# Nanobody design against UPF0235 protein COT27_02950

The target is COT27_02950, a UPF0235 protein from the Patescibacteria group; the sequence used may be a single domain of it.

Target sequence: MTINVKVKTKARENKIKKISANEYSIKTTAVPEKGKANKAIIKILAEELGVAKSRMRIVNGEKSRNKVMEIV

Starting nanobody (VHH): QVQLQESGGGLVQAGGSLRLSCAASGITLSNLVVAWYRQTPGKQRERIAIIFDRGNQLYVDSVKGRFTISRDDAKNTMYLQMNSLIPEDTAVYYCNLARRIGDSAEEFWGRGTQVTVSS

Modelled complex:
Amino acid sequence: MTINVKVKTKARENKIKKISANEYSIKTTAVPEKGKANKAIIKILAEELGVAKSRMRIVNGEKSRNKVMEIV
Amino acid sequence: QVQLQESGGGLVQAGGSLRLSCAASGITLSNLVVAWYRQTPGKQRERIAIIFDRGNQLYVDSVKGRFTISRDDAKNTMYLQMNSLIPEDTAVYYCNLARRIGDSAEEFWGRGTQVTVSS
Repeated sequence: MTINVKVKTKARENKIKKISANEYSIKTTAVPEKGKANKAIIKILAEELGVAKSRMRIVNGEKSRNKVMEIV
Repeated sequence: QVQLQESGGGLVQAGGSLRLSCAASGITLSNLVVAWYRQTPGKQRERIAIIFDRGNQLYVDSVKGRFTISRDDAKNTMYLQMNSLIPEDTAVYYCNLARRIGDSAEEFWGRGTQVTVSS
């Protein structure tokens, strides 16, 4: 099972929007460097779903605006 | 002690329906991640449906539109409604709960119930 996430970094606010059952849009204030945005995306999505952060990982698109997330 | 007790499995003809139940004791289902898995002999156990703590639901493509995961918190029971069954759905079905503890999860498993779909 995977969730597709479209990301905007350096946004004015953190925001998450559900597009469909397996697709989300995330805006983050985090900068796109040294995994900072990726850590913020994991935190934001885990809180939205109500799932432990340790169960979320990026399996594709680690440096891309279009990420594939897996629930472990 | 946490226990999960599955019921509702059995033999059904293709095109038929079954409803699986999983009653939980020793733990309250509210605010948990709940899921159904299935396993055929020689294959890894596969998660086929999930409800996240916040209520979002996901399904694998092979069951989407045919299976519905649900829960009744008042009865402390979760369900899998399986419609339009096909022989490829033949498997042992397991219920699963996950409780968030900090950044990690603690999981609990049922013993499984057999579903057999004849052609």

The site centres on target residues A46 to R55, two helical stretches joined by a loop. Beside them lie the strand residues M1, I3, K18, Y24 and I71 and the loop residues A21 and N22. All structures and outcomes here are computed, and none rests on a binding measurement.

Numbering is sequential along each chain, not by an antibody scheme. Changes are always in the binder, and each design is compared with the reference, the best design so far, initially the starting nanobody.

## CDR2 and CDR3 around target L49 and K53

F52->M/N56->F/S104->R is predicted to impair binding. In CDR2, M52 keeps the phenylalanine's contacts with target L49 and I71 and adds V51. F56 trades a hydrogen bond to target Y24 for broader packing, while R104 in CDR3 stays peripheral. The added contacts bring no net gain, and no single change can be blamed.

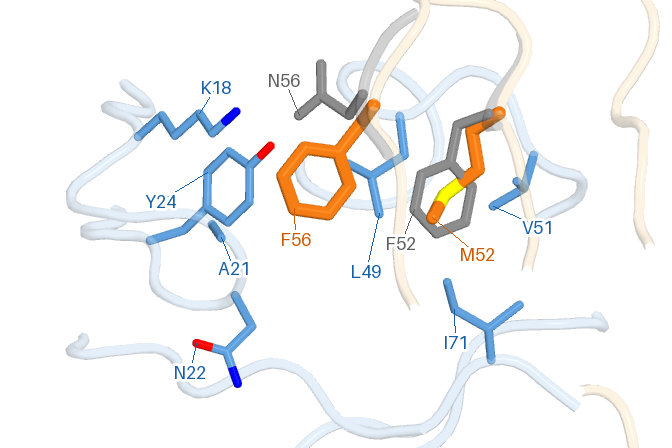
N56->F and F52->M beside target K18, Y24, L49, V51 and I71, with old side chains gray, new ones orange and target residues blue. Here and below, any dashes link polar atoms that lie close in one sampled model; the discussion ignores those that don't recur across predictions.

D103->E alone is also predicted to impair binding. This CDR3 aspartate forms a salt bridge with target K53 while its backbone pairs with target K53 and S54. Glutamate keeps the salt bridge but loses the backbone bond to K53, suggesting that the extra methylene shifts the loop.

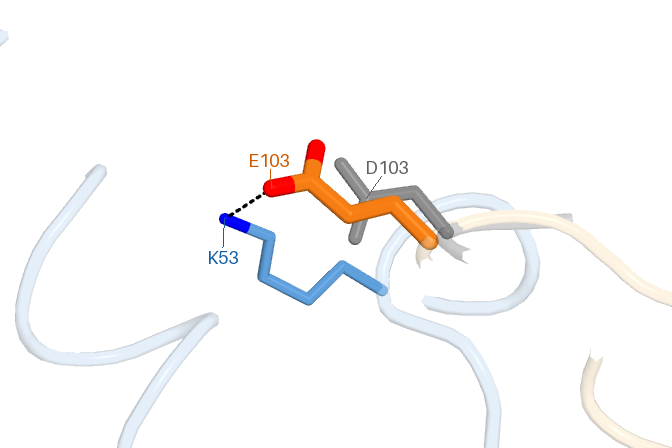
D103->E beside target K53.

With R54->Y/Y59->I/R100->L/D103->R, binding is predicted to be greatly impaired. No reliable pose emerges, so the new contacts are unknown. Replacing an acid with arginine next to target K53 plausibly causes repulsion, but the design also removes binder R54 and R100, which lay against target E48/L49 and G50/A52 respectively.

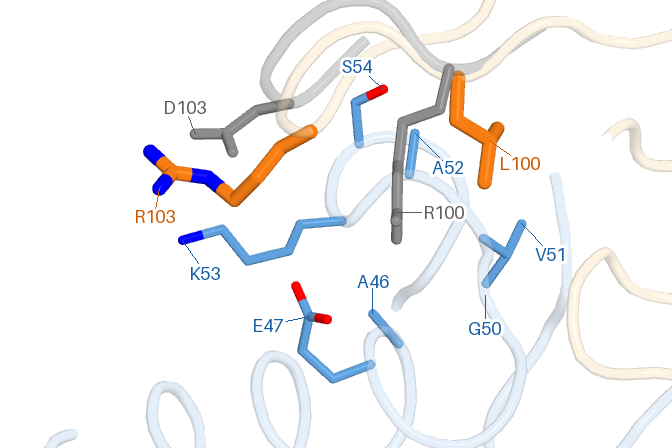
D103->R and R100->L, laid onto the earlier design's pose, near target E47, G50, A52, K53 and S54.

## Binder position 53 and its neighbours

D53->P is predicted to improve binding and becomes the reference. Proline still rests on target G50 but, lacking an amide hydrogen, gives up the backbone bond to target L49. The contacts do not explain the gain; stiffening CDR2 or removing an acid near target E47 and E48 might.

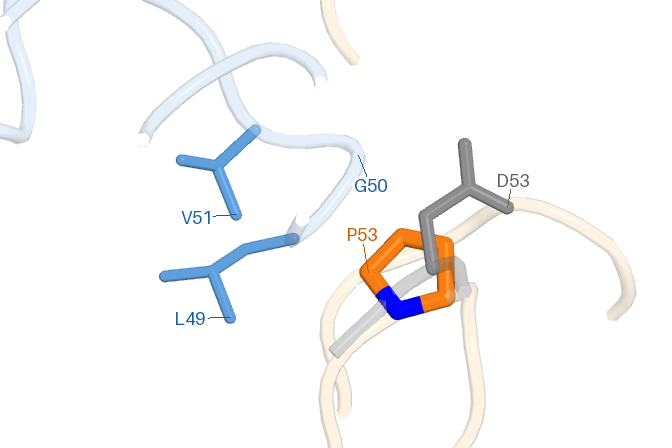
D53->P beside target L49, G50 and V51.

P53->A/R54->K/D103->P is predicted to impair binding. Binder A53 and P103 make no lasting contact, so the backbone bonds between CDR3 and target S54 disappear. K54 moves from target L49 to G50 and the backbone of E47. Losing both contact points probably outweighs that new bond.

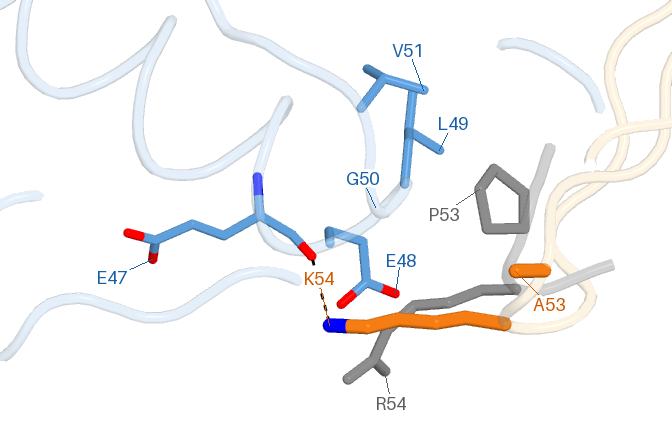
R54->K and P53->A near target E47, E48, L49 and G50.

For P53->N/A98->D/A105->S, the prediction is improved binding, and all three changes pass into the reference. N53 restores the backbone bond to target L49. In CDR3, A98 only grazed target R55, whereas D98 packs against it and forms a salt bridge; S105 remains marginal. Binder R54 also gains a salt bridge to target E48. The new charge pairs are plausible contributors, though neither is isolated.

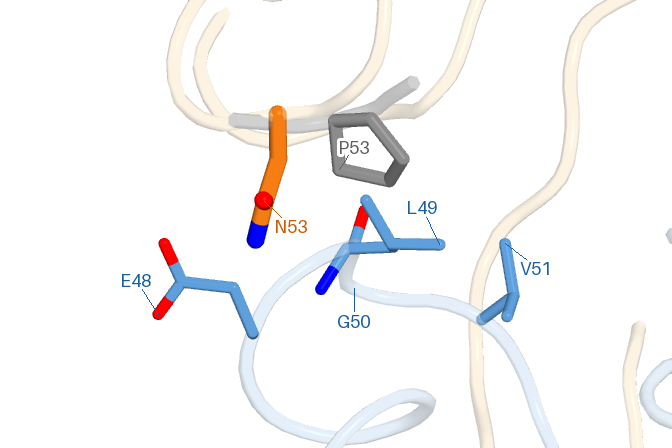
P53->N beside target E48, L49 and G50.

N53->L/R54->G/Q57->T/S104->D leaves predicted binding about the same, so the reference stays. L53 keeps the backbone bond and adds contact with target G50, while G54 forfeits the salt bridge to target E48. Binder positions 57 and 104 hardly reach the target before or after.

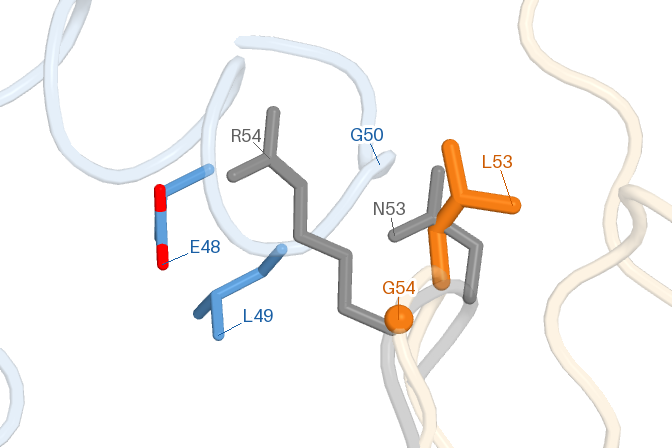
N53->L and R54->G near target E48, L49 and G50.

L32->N/R54->G/Q57->T likewise makes little predicted difference and is not kept. Position 32 in CDR1 has no stable contact with either side chain, and T57 stays peripheral. The bridge to target E48 goes again, while binder S105 and E107 pick up target R55. That bridge appears dispensable, or at least easily offset.

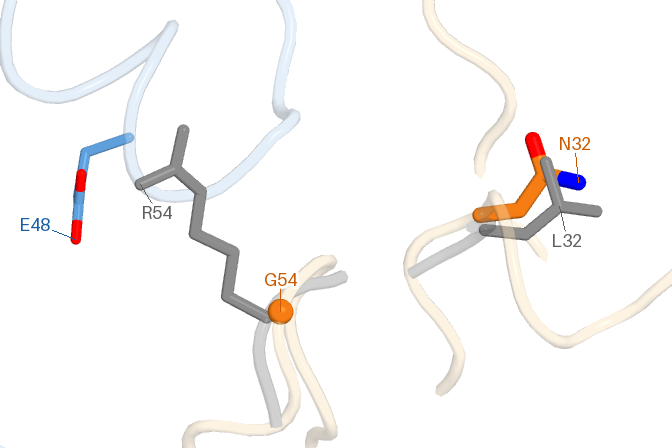
R54->G and L32->N, with target E48.

## The strand face and adjoining contacts

N56->V/Q57->F/D103->E is predicted to impair binding. Binder N56 hydrogen-bonds to target K18, Y24 and the backbone of A21; valine cannot, and only touches target L49. F57 adds nothing, and E103 keeps its salt bridge but drops the bond to target S54. Both polar losses may contribute.

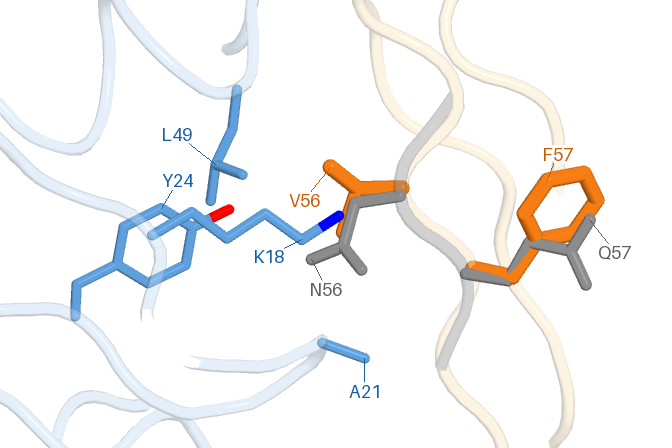
N56->V and Q57->F near target K18, A21, Y24 and L49.

On its own, F52->M is predicted to impair binding severely. Methionine touches the same target residues, L49, V51 and I71, and nearby contacts rearrange, so the contacts say little about why the loss is so large. A rigid, flat ring probably fills this hydrophobic patch better than a flexible chain.

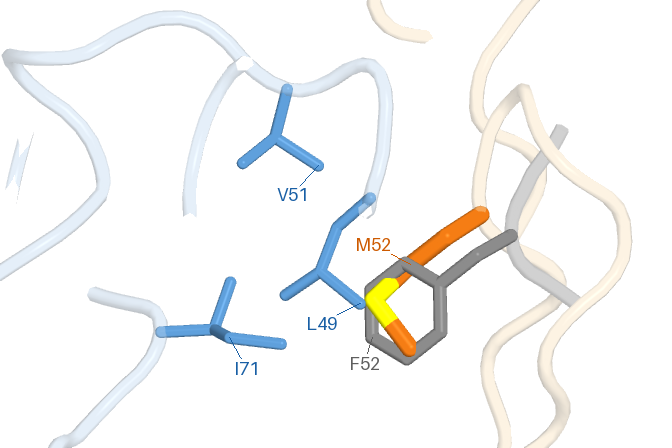
F52->M against target L49, V51 and I71.

A large impairment is also predicted for F52->D/N56->G/L58->A, which yields no dependable pose. It puts a charge where the ring sat, removes the hydrogen-bonding side chain at 56, and shortens the leucine that covered target M1, I3, A21 and N22. Together these probably dismantle the grip of CDR2.

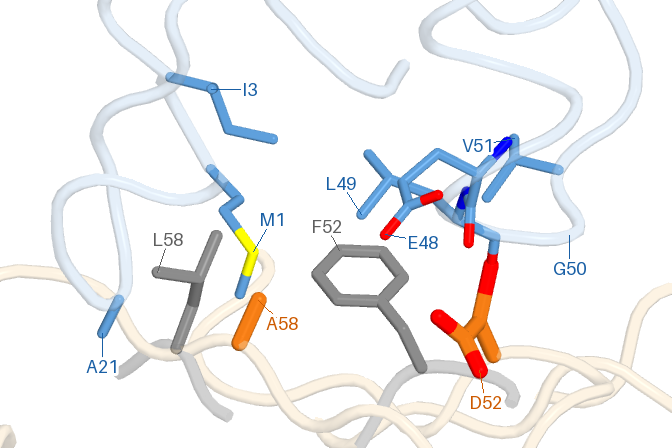
L58->A and F52->D near target M1, I3, A21, L49 and V51.

N53->Q/Y59->V/D103->H is predicted to impair binding heavily. Q53 retains the backbone bond to target L49 and adds G50, and binder position 59 only brushes target M1 either way. The clearest loss is the salt bridge to target K53, which H103 does not form, making that change the likeliest cause.

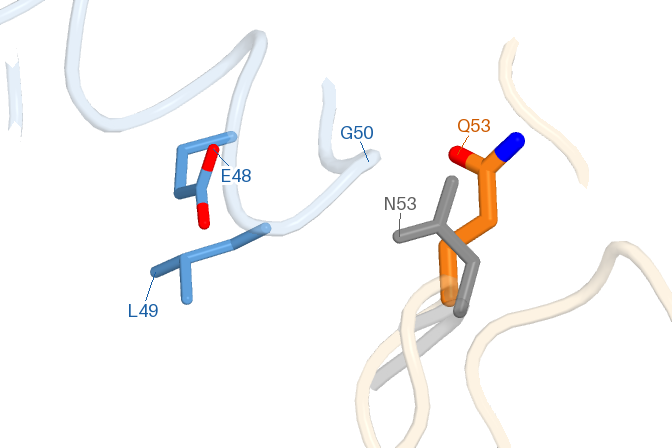
N53->Q beside target E48, L49 and G50.

## CDR3 at target R55

The conservative change D98->E is predicted to impair binding sharply. Glutamate keeps the salt bridge to target R55 but no longer packs against it. The two designs with little predicted change lost that packing too, so it is not a sufficient explanation. The longer side chain may simply fit poorly here.

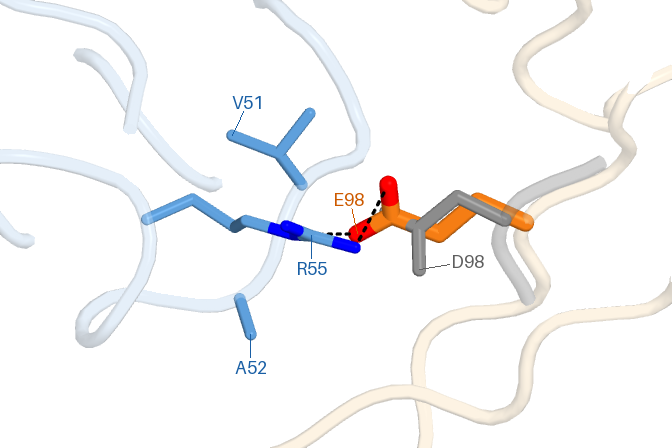
D98->E near target V51, A52 and R55.

Binding is predicted to be impaired by N56->S/Y59->F/D98->N/R100->F. N98 reduces the salt bridge with target R55 to a hydrogen bond. F100 packs on target V51, A52 and R55 but loses arginine's bridge to target E47. S56 keeps only the bond to target Y24, and F59 remains marginal. Extra packing apparently cannot repay these polar losses.

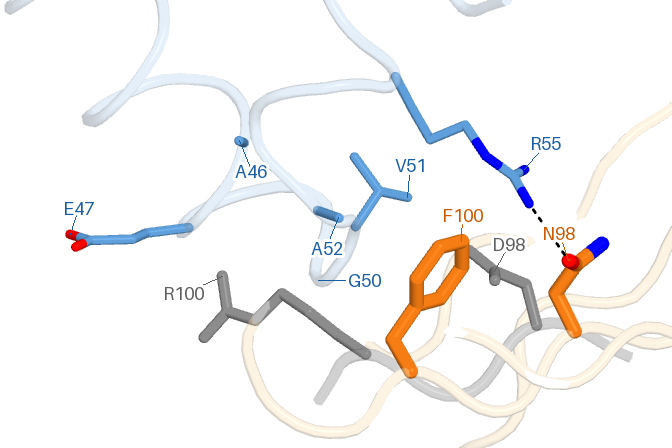
R100->F and D98->N near target E47, V51, A52 and R55.

## Binder positions 56 and 58

L32->N/N53->P/N56->Y/S104->N is predicted to improve binding, and becomes the reference. Y56 exchanges asparagine's hydrogen bonds for packing on target K18, Y24, E48 and L49, plus a bond to E48 that phenylalanine could not make. P53 returns to target G50, and N32 stays out of contact. N104 now bonds to target S54, binder D103 regains backbone pairing with target K53 and S54, and binder S105 bonds to target R55. The credit cannot be divided among the four changes.

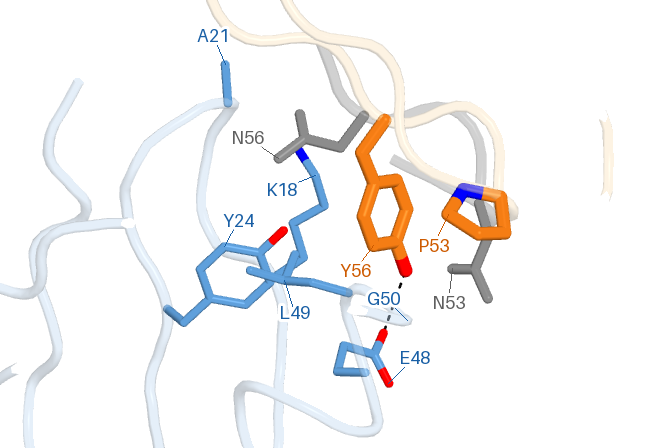
N56->Y and N53->P near target K18, Y24, E48, L49 and G50.

L58->W is predicted to impair binding greatly. Leucine fits against target I3, A21 and N22, whereas tryptophan reaches only target M1. Framework residue R47 of the binder loses its packing on target M1 and I71, and binder Y56 leaves target Y24. The indole seems too bulky and displaces its neighbours.

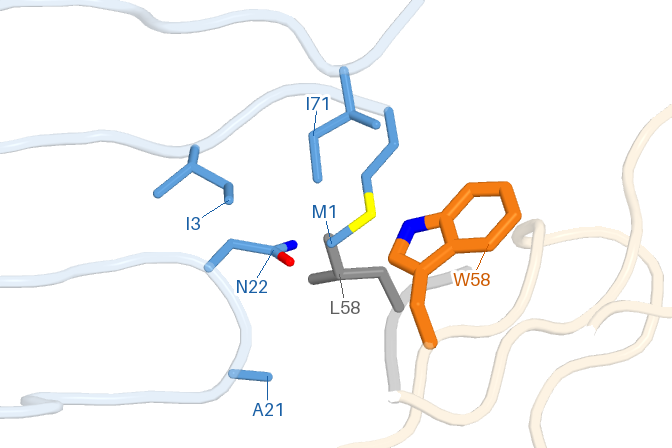
L58->W near target M1, I3, A21, N22 and I71.

## What the target wants

The best design carries L32->N/D53->P/N56->Y/A98->D/S104->N/A105->S relative to the start. Its predicted binding is greatly improved, and its interface is modelled with confidence.

Final sequence: QVQLQESGGGLVQAGGSLRLSCAASGITLSNNVVAWYRQTPGKQRERIAIIFPRGYQLYVDSVKGRFTISRDDAKNTMYLQMNSLIPEDTAVYYCNLDRRIGDNSEEFWGRGTQVTVSS

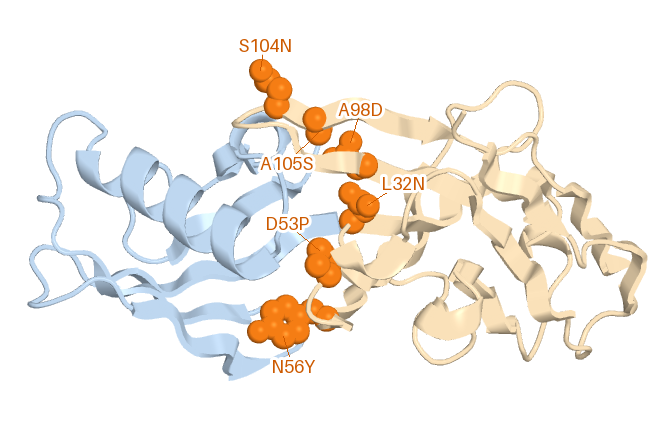
The final complex, with the target pale blue, the binder pale orange and side chains that differ from the start as orange spheres.

The predictions favor a closely fitted hydrophobic core in CDR2: binder F52 on target L49, V51 and I71, and binder L58 on target I3, A21 and N22. Binder V33, R47, I50 and V60 surround this core but are untested. Proline suits binder position 53, although asparagine and leucine also appear in designs that hold up. At 56, tyrosine offers both packing and a hydrogen bond, with support only from a combined change.

In CDR3, the predictions favor short acids: binder D98 facing target R55 and binder D103 facing target K53. Binder R100 pairs with target E47, while N104, S105 and E107 add polar contacts to target S54 and R55. Binder positions 32, 54 and 57 look more permissive.

The changes to avoid, on these predictions, are methionine at 52, tryptophan at 58 and glutamate at 98 or 103; every design that removes either acid also fares worse. Keeping a residue's charge or hydrophobicity appears insufficient here unless its length and shape also fit.